The target was a bacterial GIY-YIG domain-containing protein: MGTRQYWTYILVSGSGNAMYIGVTNDLERRIWEHRNGQGSEFARKYRATRLVYAEEYDNPNDAIAREKQLKGWRRERKNELVRTINPEFRDLMPSE

The starting binder was a nanobody, numbered sequentially along its chain: EVQLVESGGGLVQAGGSLRLSCVASGITKRSHNLAWYRQPPGNERDWVATIISGVPLYADSVKGRFTVSRDNAKNTLYLQMNSLEPEDTATYYCWDVIQEIWGQGTLVTVSS

The two are predicted to dock like this:
């Protein structure tokens, strides 16, 4: 019954050519899963493991609605969104 | 309606420190994703710092001198600015990424 936090997040591949958008209630675990081949089939196939963007929500329906919205955007618009808070596309959860 | 109110700006000598606050208020069904920007006189707004899921990010020009933090309970974003230089003179703005709104800004003037 603890905190109800949800994230809509964006992963990119090492080259930045592939982009994956997802929703989770545990961002750290989900990113770990992606990096260990336990994420989505798409993210695993294209090695989209660098977290470049996340949005927090209190309501899962809002996070899911945002995910659907972002998936409908052209790539350049998604890039512009990321640049507003992460202009260099840095990894928000760098591994050691 | 979401509003962003920045505070903490002022006149400070080079080498000094200031702490800025951005309070987000209003009715929302979403968490706020807030970032700091600044606009030097006669220039465009430049990104300064943000914090996402506990991870702070900084522009290279302020890294090591500025610290961004967030108090989720107060819905407040902070910017601790140390070792201020005249080049840090700007109006500092809070930006809500999702609502796509700016605060009114708070002026920071760093004199030599």
């Amino acid at each position: 019954m603890g905190t109800r936090q949800y994230w809509t997040y964006i992963l990119v591949s090492g080259s930045g050519n592939a982009m994956y958008i997802g929703v989770t209630n545990d961002l750290e675990r989900r990113i770990w899963e992606h990096r260990n081949g336990q994420g989505s089939e798409f993210a695993r196939k294209y090695r989209a493991t660098r977290l470049v963007y996340a949005e927090e929500y209190d309501n899962p329906n809002d996070a899911i609605a945002r995910e659907k919205q972002l998936k409908g955007w052209r790539r350049e618009r998604k890039n512009e969104l990321v640049r507003t808070i992460n202009p260099e596309f840095r990894d928000l959860m760098p591994s050691e | 309606e979401v509003q962003l109110v920045e505070s903490g700006g002022g006149l400070v000598q080079a080498g000094g420190s200031l702490r800025l606050s951005c309070v987000a208020s209003g009715i929302t069904k979403r968490s706020h994703n807030l970032a700091w920007y600044r606009q030097p006189p006669g220039n465009e707004r430049d990104w300064v710092a943000t914090i996402i899921s506990g991870v702070p990010l900084y522009a290279d020009s302020v890294k090591g001198r500025f610290t961004v933090s967030r108090d989720n309970a107060k819905n407040t974003l902070y910017l601790q600015m140390n070792s201020l230089e005249p080049e840090d003179t700007a109006t500092y703005y809070c930006w809500d990424v999702i609502q796509e709104i700016w605060g009114q800004g708070t002026l920071v003037t760093v004199s030599s």

Every structure and every statement about binding here comes from computation, not from measurement.

## Mutant 1: Asn33Ser/Ile98Glu

With Asn33Ser in CDR1 and Ile98Glu in CDR3, predicted affinity decreased. Both original residues had packed against target Glu55, which the shorter Ser33 only grazed. Glu98 hydrogen-bonded to target Tyr57 but put a negative charge beside Glu55. Lost packing or repulsion could have been responsible, and the starting design remained the current lead.

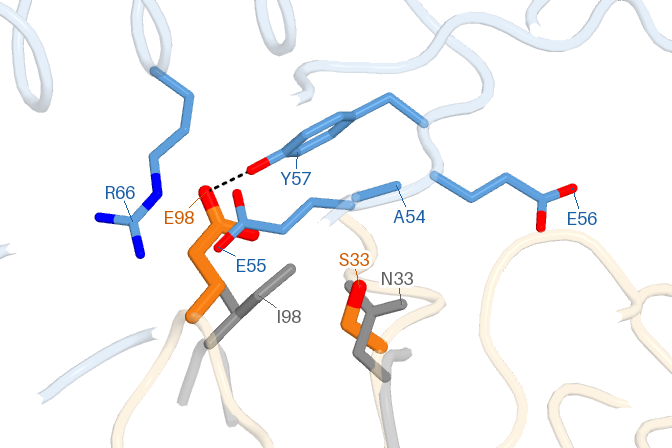
Asn33Ser/Ile98Glu near target Glu55 and Tyr57, with old side chains in gray, new ones in orange and target residues in blue. These views use one predicted model apiece and draw its polar contacts as dashes; the text counts only contacts that most of the models share.

## Mutant 2: Arg30Asp/Ile98Arg

Pairing Arg30Asp in CDR1 with Ile98Arg left predicted affinity about the same. Arg30 had made no stable contact, and Asp30 only brushed target Tyr57. Arg98 exchanged packing on target Glu55 and Tyr57 for a hydrogen bond to Tyr57, but lay against the similarly charged target Arg66. Gains and losses may have cancelled, and neither substitution was kept.

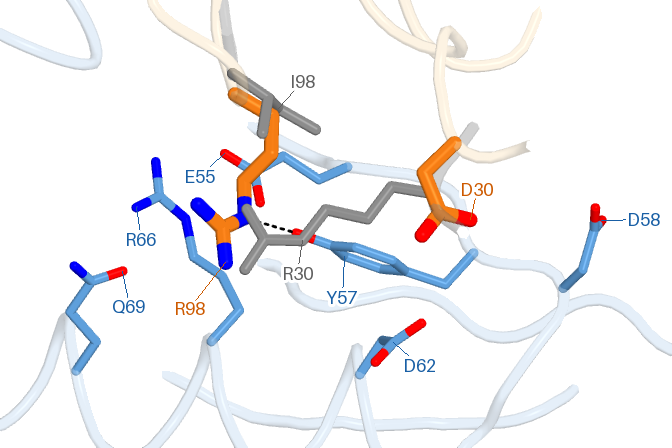
Arg30Asp/Ile98Arg near target Glu55, Tyr57 and Arg66.

## Mutant 3: Arg30Trp

Arg30Trp neither improved nor weakened the modelled interface appreciably. The large indole barely reached target Glu56, so it probably buried little surface. Binder Asn33 gained a hydrogen bond to the backbone of target Ala54, but the current lead stood.

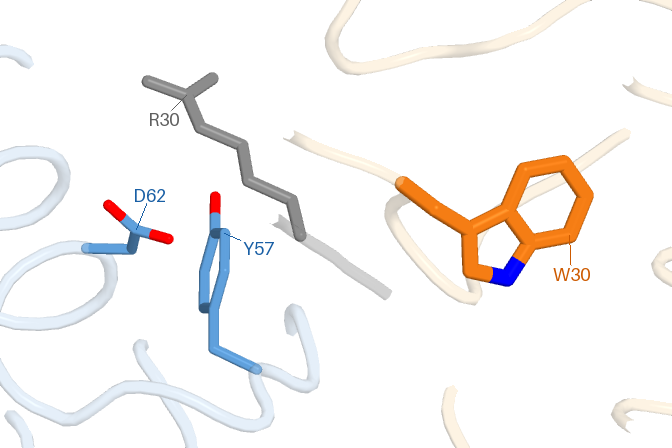
Arg30Trp with target Tyr57 and Asp62.

## Mutant 4: Tyr58Trp

The CDR2 substitution Tyr58Trp performed like the current lead in silico. Tyrosine and tryptophan both hydrogen-bonded to target Arg90 through their own backbone, an interaction that requires no particular ring. Tyr58 was retained.

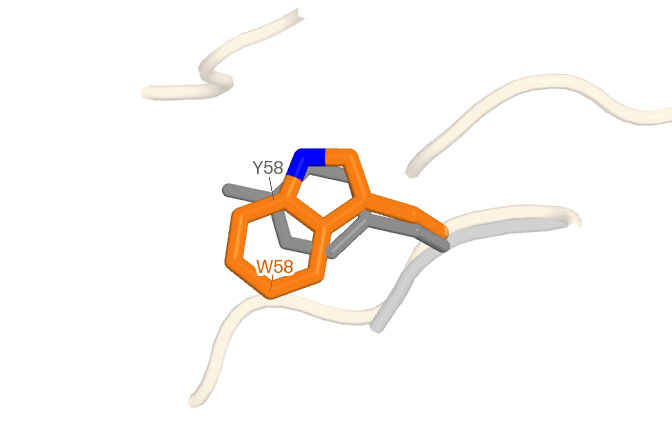
Tyr58Trp, with no target residue close enough to be drawn.

## Mutant 5: Ser53Leu

Ser53Leu, in CDR2, was predicted to boost binding. The small, polar serine had only skimmed the target, whereas leucine packed against its Leu27, Ala54 and Leu92. Covering this hydrophobic patch was the likely benefit. Binder Asn33 also traded packing on target Glu55 for hydrogen bonds to target Tyr53 and the Ala54 backbone. This mutant became the current lead.

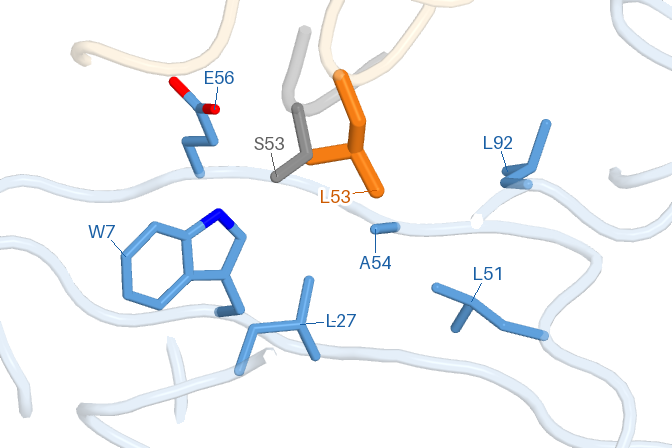
Ser53Leu among target Leu27, Ala54 and Leu92.

## Mutant 6: Trp95His

Predicted affinity was essentially unchanged by Trp95His in CDR3. Tryptophan had made only glancing contact with target Thr84, and the smaller histidine made no lasting contact. Binder Val97 now packed on Thr84, perhaps compensating. The substitution was not adopted.

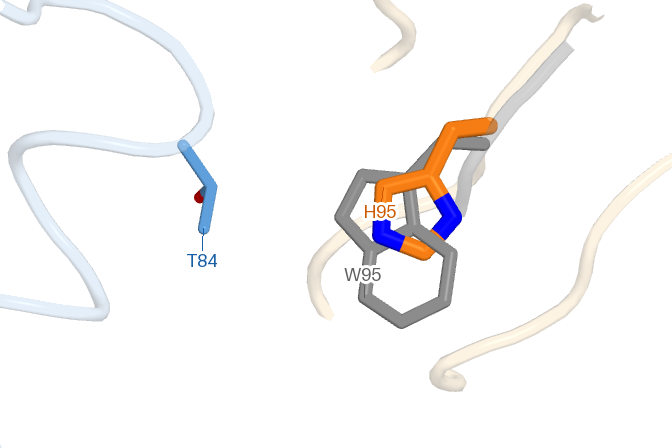
Trp95His beside target Thr84.

## Mutant 7: Leu57Ala

The modelled interface deteriorated sharply with Leu57Ala in CDR2. Leucine had rested against Asn86 and Arg90 in a target loop, and alanine's methyl group reached neither. Binder Leu53 also lost its packing on target Ala54 and Leu92, suggesting that Leu57 helped to seat the neighbouring part of CDR2. Leucine stayed.

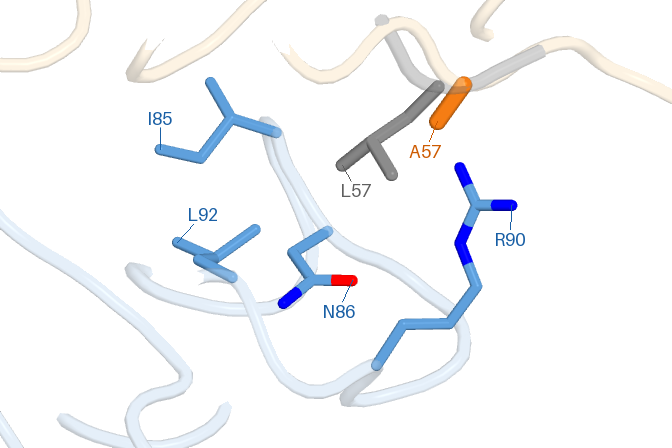
Leu57Ala near target Asn86, Arg90 and Leu92.

## Mutant 8: Leu57Val

Leu57Val underperformed the current lead in silico by a wide margin. Valine kept contact with target Arg90 but not Asn86. Binder Leu53 again came away from target Leu92, and binder Asn33 lost its hydrogen bond to target Tyr53. Together with the alanine result, this implied that hydrophobicity was not enough without leucine's reach, and Leu57 was retained.

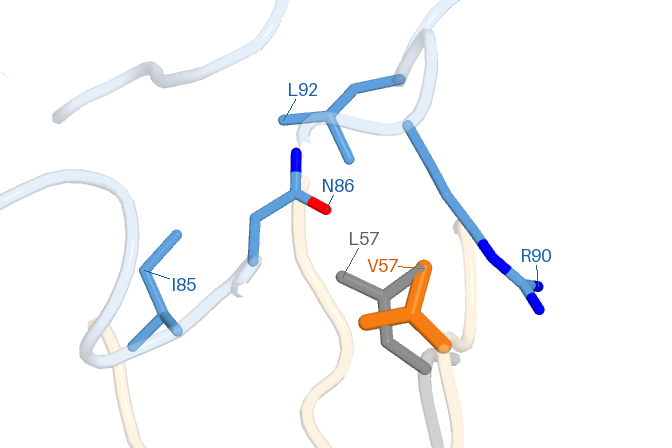
Leu57Val near target Asn86, Arg90 and Leu92.

## Mutant 9: Ser31Asn/Ile52Leu

Predicted affinity increased with Ser31Asn in CDR1 and Ile52Leu in CDR2. Ser31 had packed on target Glu55 and Glu56 and hydrogen-bonded to the Glu56 backbone, whereas Asn31 only grazed Glu56. Ile52 had packed on target Leu92, and Leu52, branching farther from the backbone, also reached target Tyr53 and Ile85. Broader hydrophobic packing was a plausible explanation, although neither substitution was tested alone. Both entered the current lead.

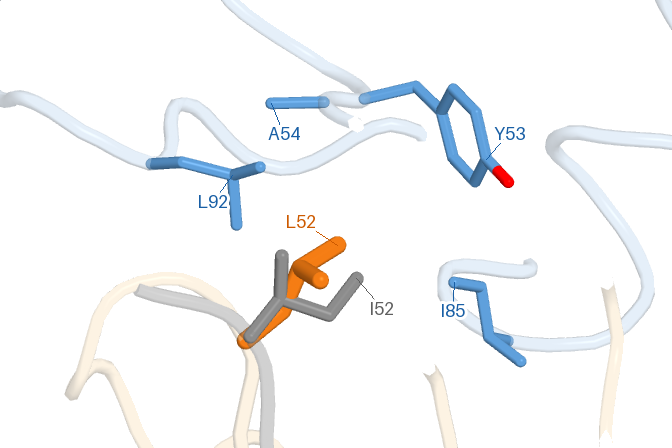
Ile52Leu among target Tyr53, Ile85 and Leu92.

## Mutant 10: Val97Arg

Val97Arg, in CDR3, was predicted to diminish binding greatly. Valine had sat against target Tyr53, Leu81 and Ile85. The mutant could not be placed reliably on the target, so its contacts were unknown, but a long, charged side chain probably fitted this hydrophobic site poorly. It was discarded.

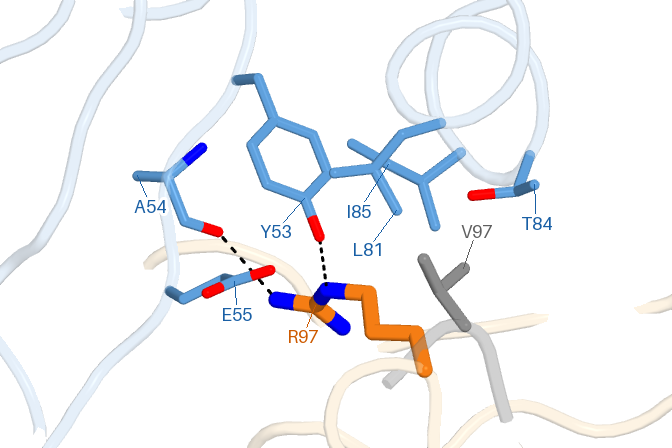
Val97Arg near target Tyr53, Leu81 and Ile85.

## Mutant 11: Tyr58Phe/Val97Phe

For Tyr58Phe/Val97Phe, predicted affinity was lower. Neither Tyr58 nor Phe58 made a persistent contact in this background. Phe97 packed on target Tyr53 and Ile85 but lost Leu81, while binder Asn33 lost its hydrogen bonds to target Tyr53 and Ala54. Crowding by the ring at binder position 97 seemed the likelier cause, though this pair could not establish it. Neither substitution was carried forward.

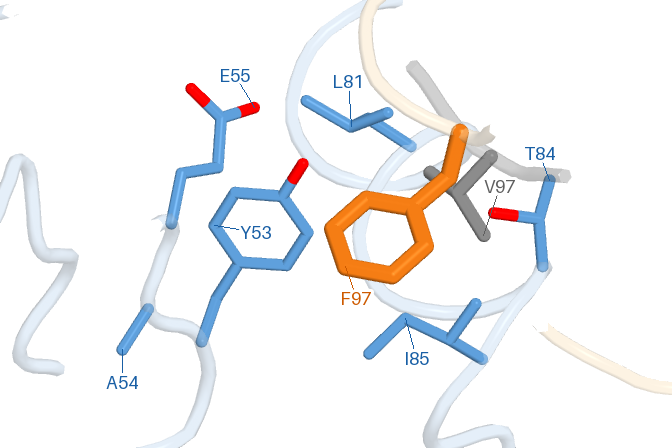
Val97Phe near target Tyr53, Leu81 and Ile85.

## Mutant 12: Glu100Ile

The modelled interface held roughly steady with Glu100Ile in CDR3. Glutamate had formed a salt bridge with target Arg77, and isoleucine made no stable contact. That ion pair may have contributed little, or a new backbone hydrogen bond between binder Asn31 and target Glu56 may have offset its loss. Glu100 remained.

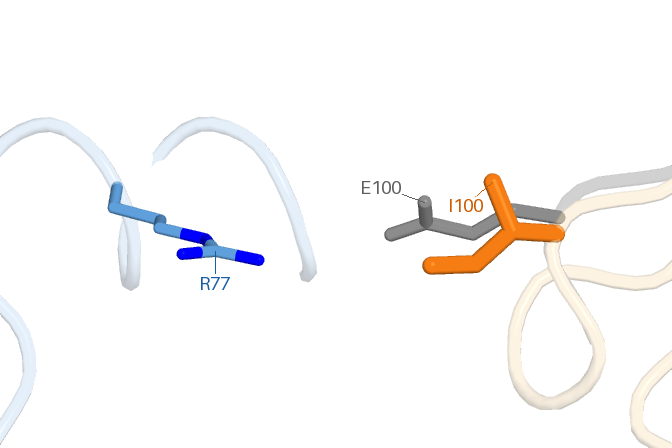
Glu100Ile beside target Arg77.

## Mutant 13: Asn33His/Ile98Val

The Asn33His/Ile98Val mutant underperformed in silico. Asn33 had hydrogen-bonded to target Tyr53 and the Ala54 backbone, whereas His33 merely packed on target Glu55. Val98, like isoleucine, also packed on Glu55. Losing the amide's hydrogen bonds was the more evident cost, but the substitutions were not separated. The current lead was unchanged.

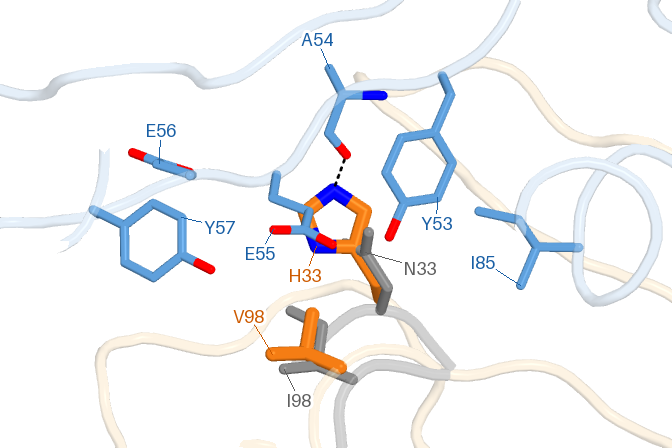
Asn33His/Ile98Val near target Tyr53, Ala54 and Glu55.

## Mutant 14: Ala35Asn

Predicted affinity was far lower with Ala35Asn in CDR1. Alanine had packed against Ile85 on a target helix, and the mutant yielded no trustworthy binding arrangement. A larger, polar amide may have lacked both room and hydrogen-bonding partners there. Ala35 was kept.

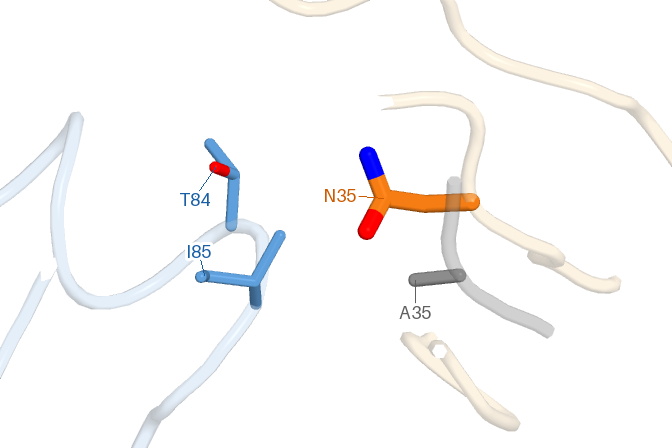
Ala35Asn near target Thr84 and Ile85.

## Mutant 15: Val97Ala

Val97Ala outperformed the current lead in silico and replaced it. Alanine gave up valine's contacts with target Tyr53 and Leu81 but kept Ile85. Meanwhile, binder Asn33 gained packing on target Ile85, and binder Asn31 on target Glu56. A smaller side chain may have let CDR1 settle closer, consistent with the poorer predictions for both bulky replacements at this position.

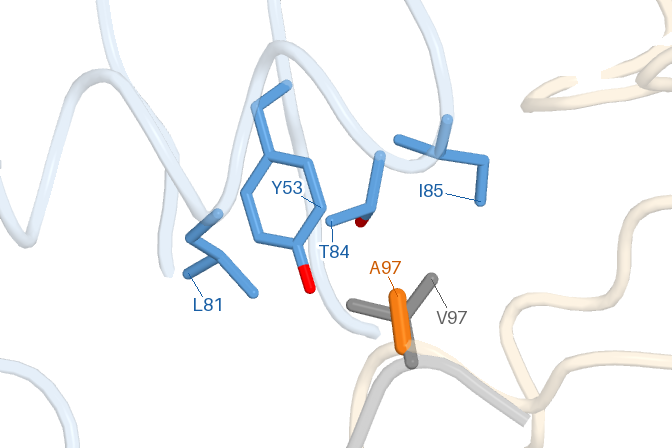
Val97Ala near target Tyr53, Leu81 and Ile85.

## Mutant 16: Asn31Arg

Asn31Arg made no real difference to predicted affinity. Asn31 had packed on target Glu56 and shared a backbone hydrogen bond with it. Arginine kept the packing and formed salt bridges with target Glu56 and Asp58, but lost that hydrogen bond. The ion pairs may only have repaid this loss and the cost of restraining a flexible side chain. Asn31 stayed.

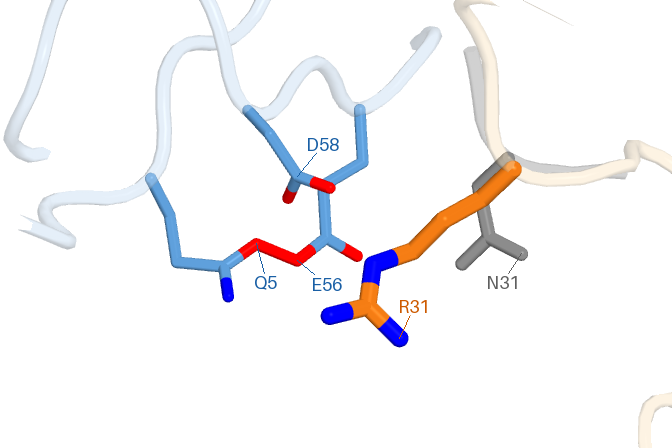
Asn31Arg near target Glu56 and Asp58.

## The resulting design

The best design overall was mutant 15, which carried Ser31Asn/Ile52Leu/Ser53Leu/Val97Ala. Its modelled interface was confident, and its predicted affinity was far higher than that of the starting nanobody.

Its sequence was: EVQLVESGGGLVQAGGSLRLSCVASGITKRNHNLAWYRQPPGNERDWVATILLGVPLYADSVKGRFTVSRDNAKNTLYLQMNSLEPEDTATYYCWDAIQEIWGQGTLVTVSS

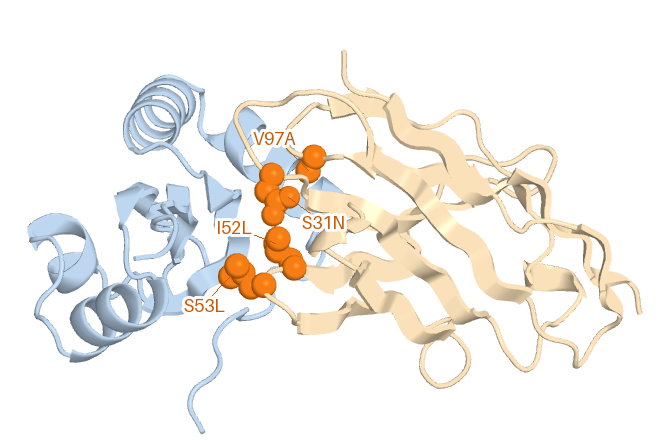
The whole final complex, with the target in pale blue, the binder in pale orange and side chains that differ from the start as orange spheres.

## What the target wanted

The predictions favored hydrophobic coverage of target Leu27, Tyr53, Ala54, Ile85 and Leu92, supplied largely by leucines at binder positions 52 and 53. The evidence was clearest for Leu53, which was introduced alone. They also strongly favored Leu57 against target Asn86 and Arg90, where shorter side chains were best avoided.

Next to target Ile85, small nonpolar residues were preferred. Alanine did best at binder positions 35 and 97, and bulkier or polar replacements fared poorly in the models.

Binder Asn33, hydrogen-bonded to target Tyr53 and the Ala54 backbone, appeared worth preserving, although it was only ever replaced together with Ile98. Framework residues Tyr37 and Trp47 contacted target Thr84 and Pro87, respectively, but were never varied.

Binder positions 30, 31, 58, 95 and 100 tolerated substitution, and adding or removing salt bridges barely moved predicted affinity. Overall, the predictions favored nonpolar side chains sized to their sites over extra charge or bulk.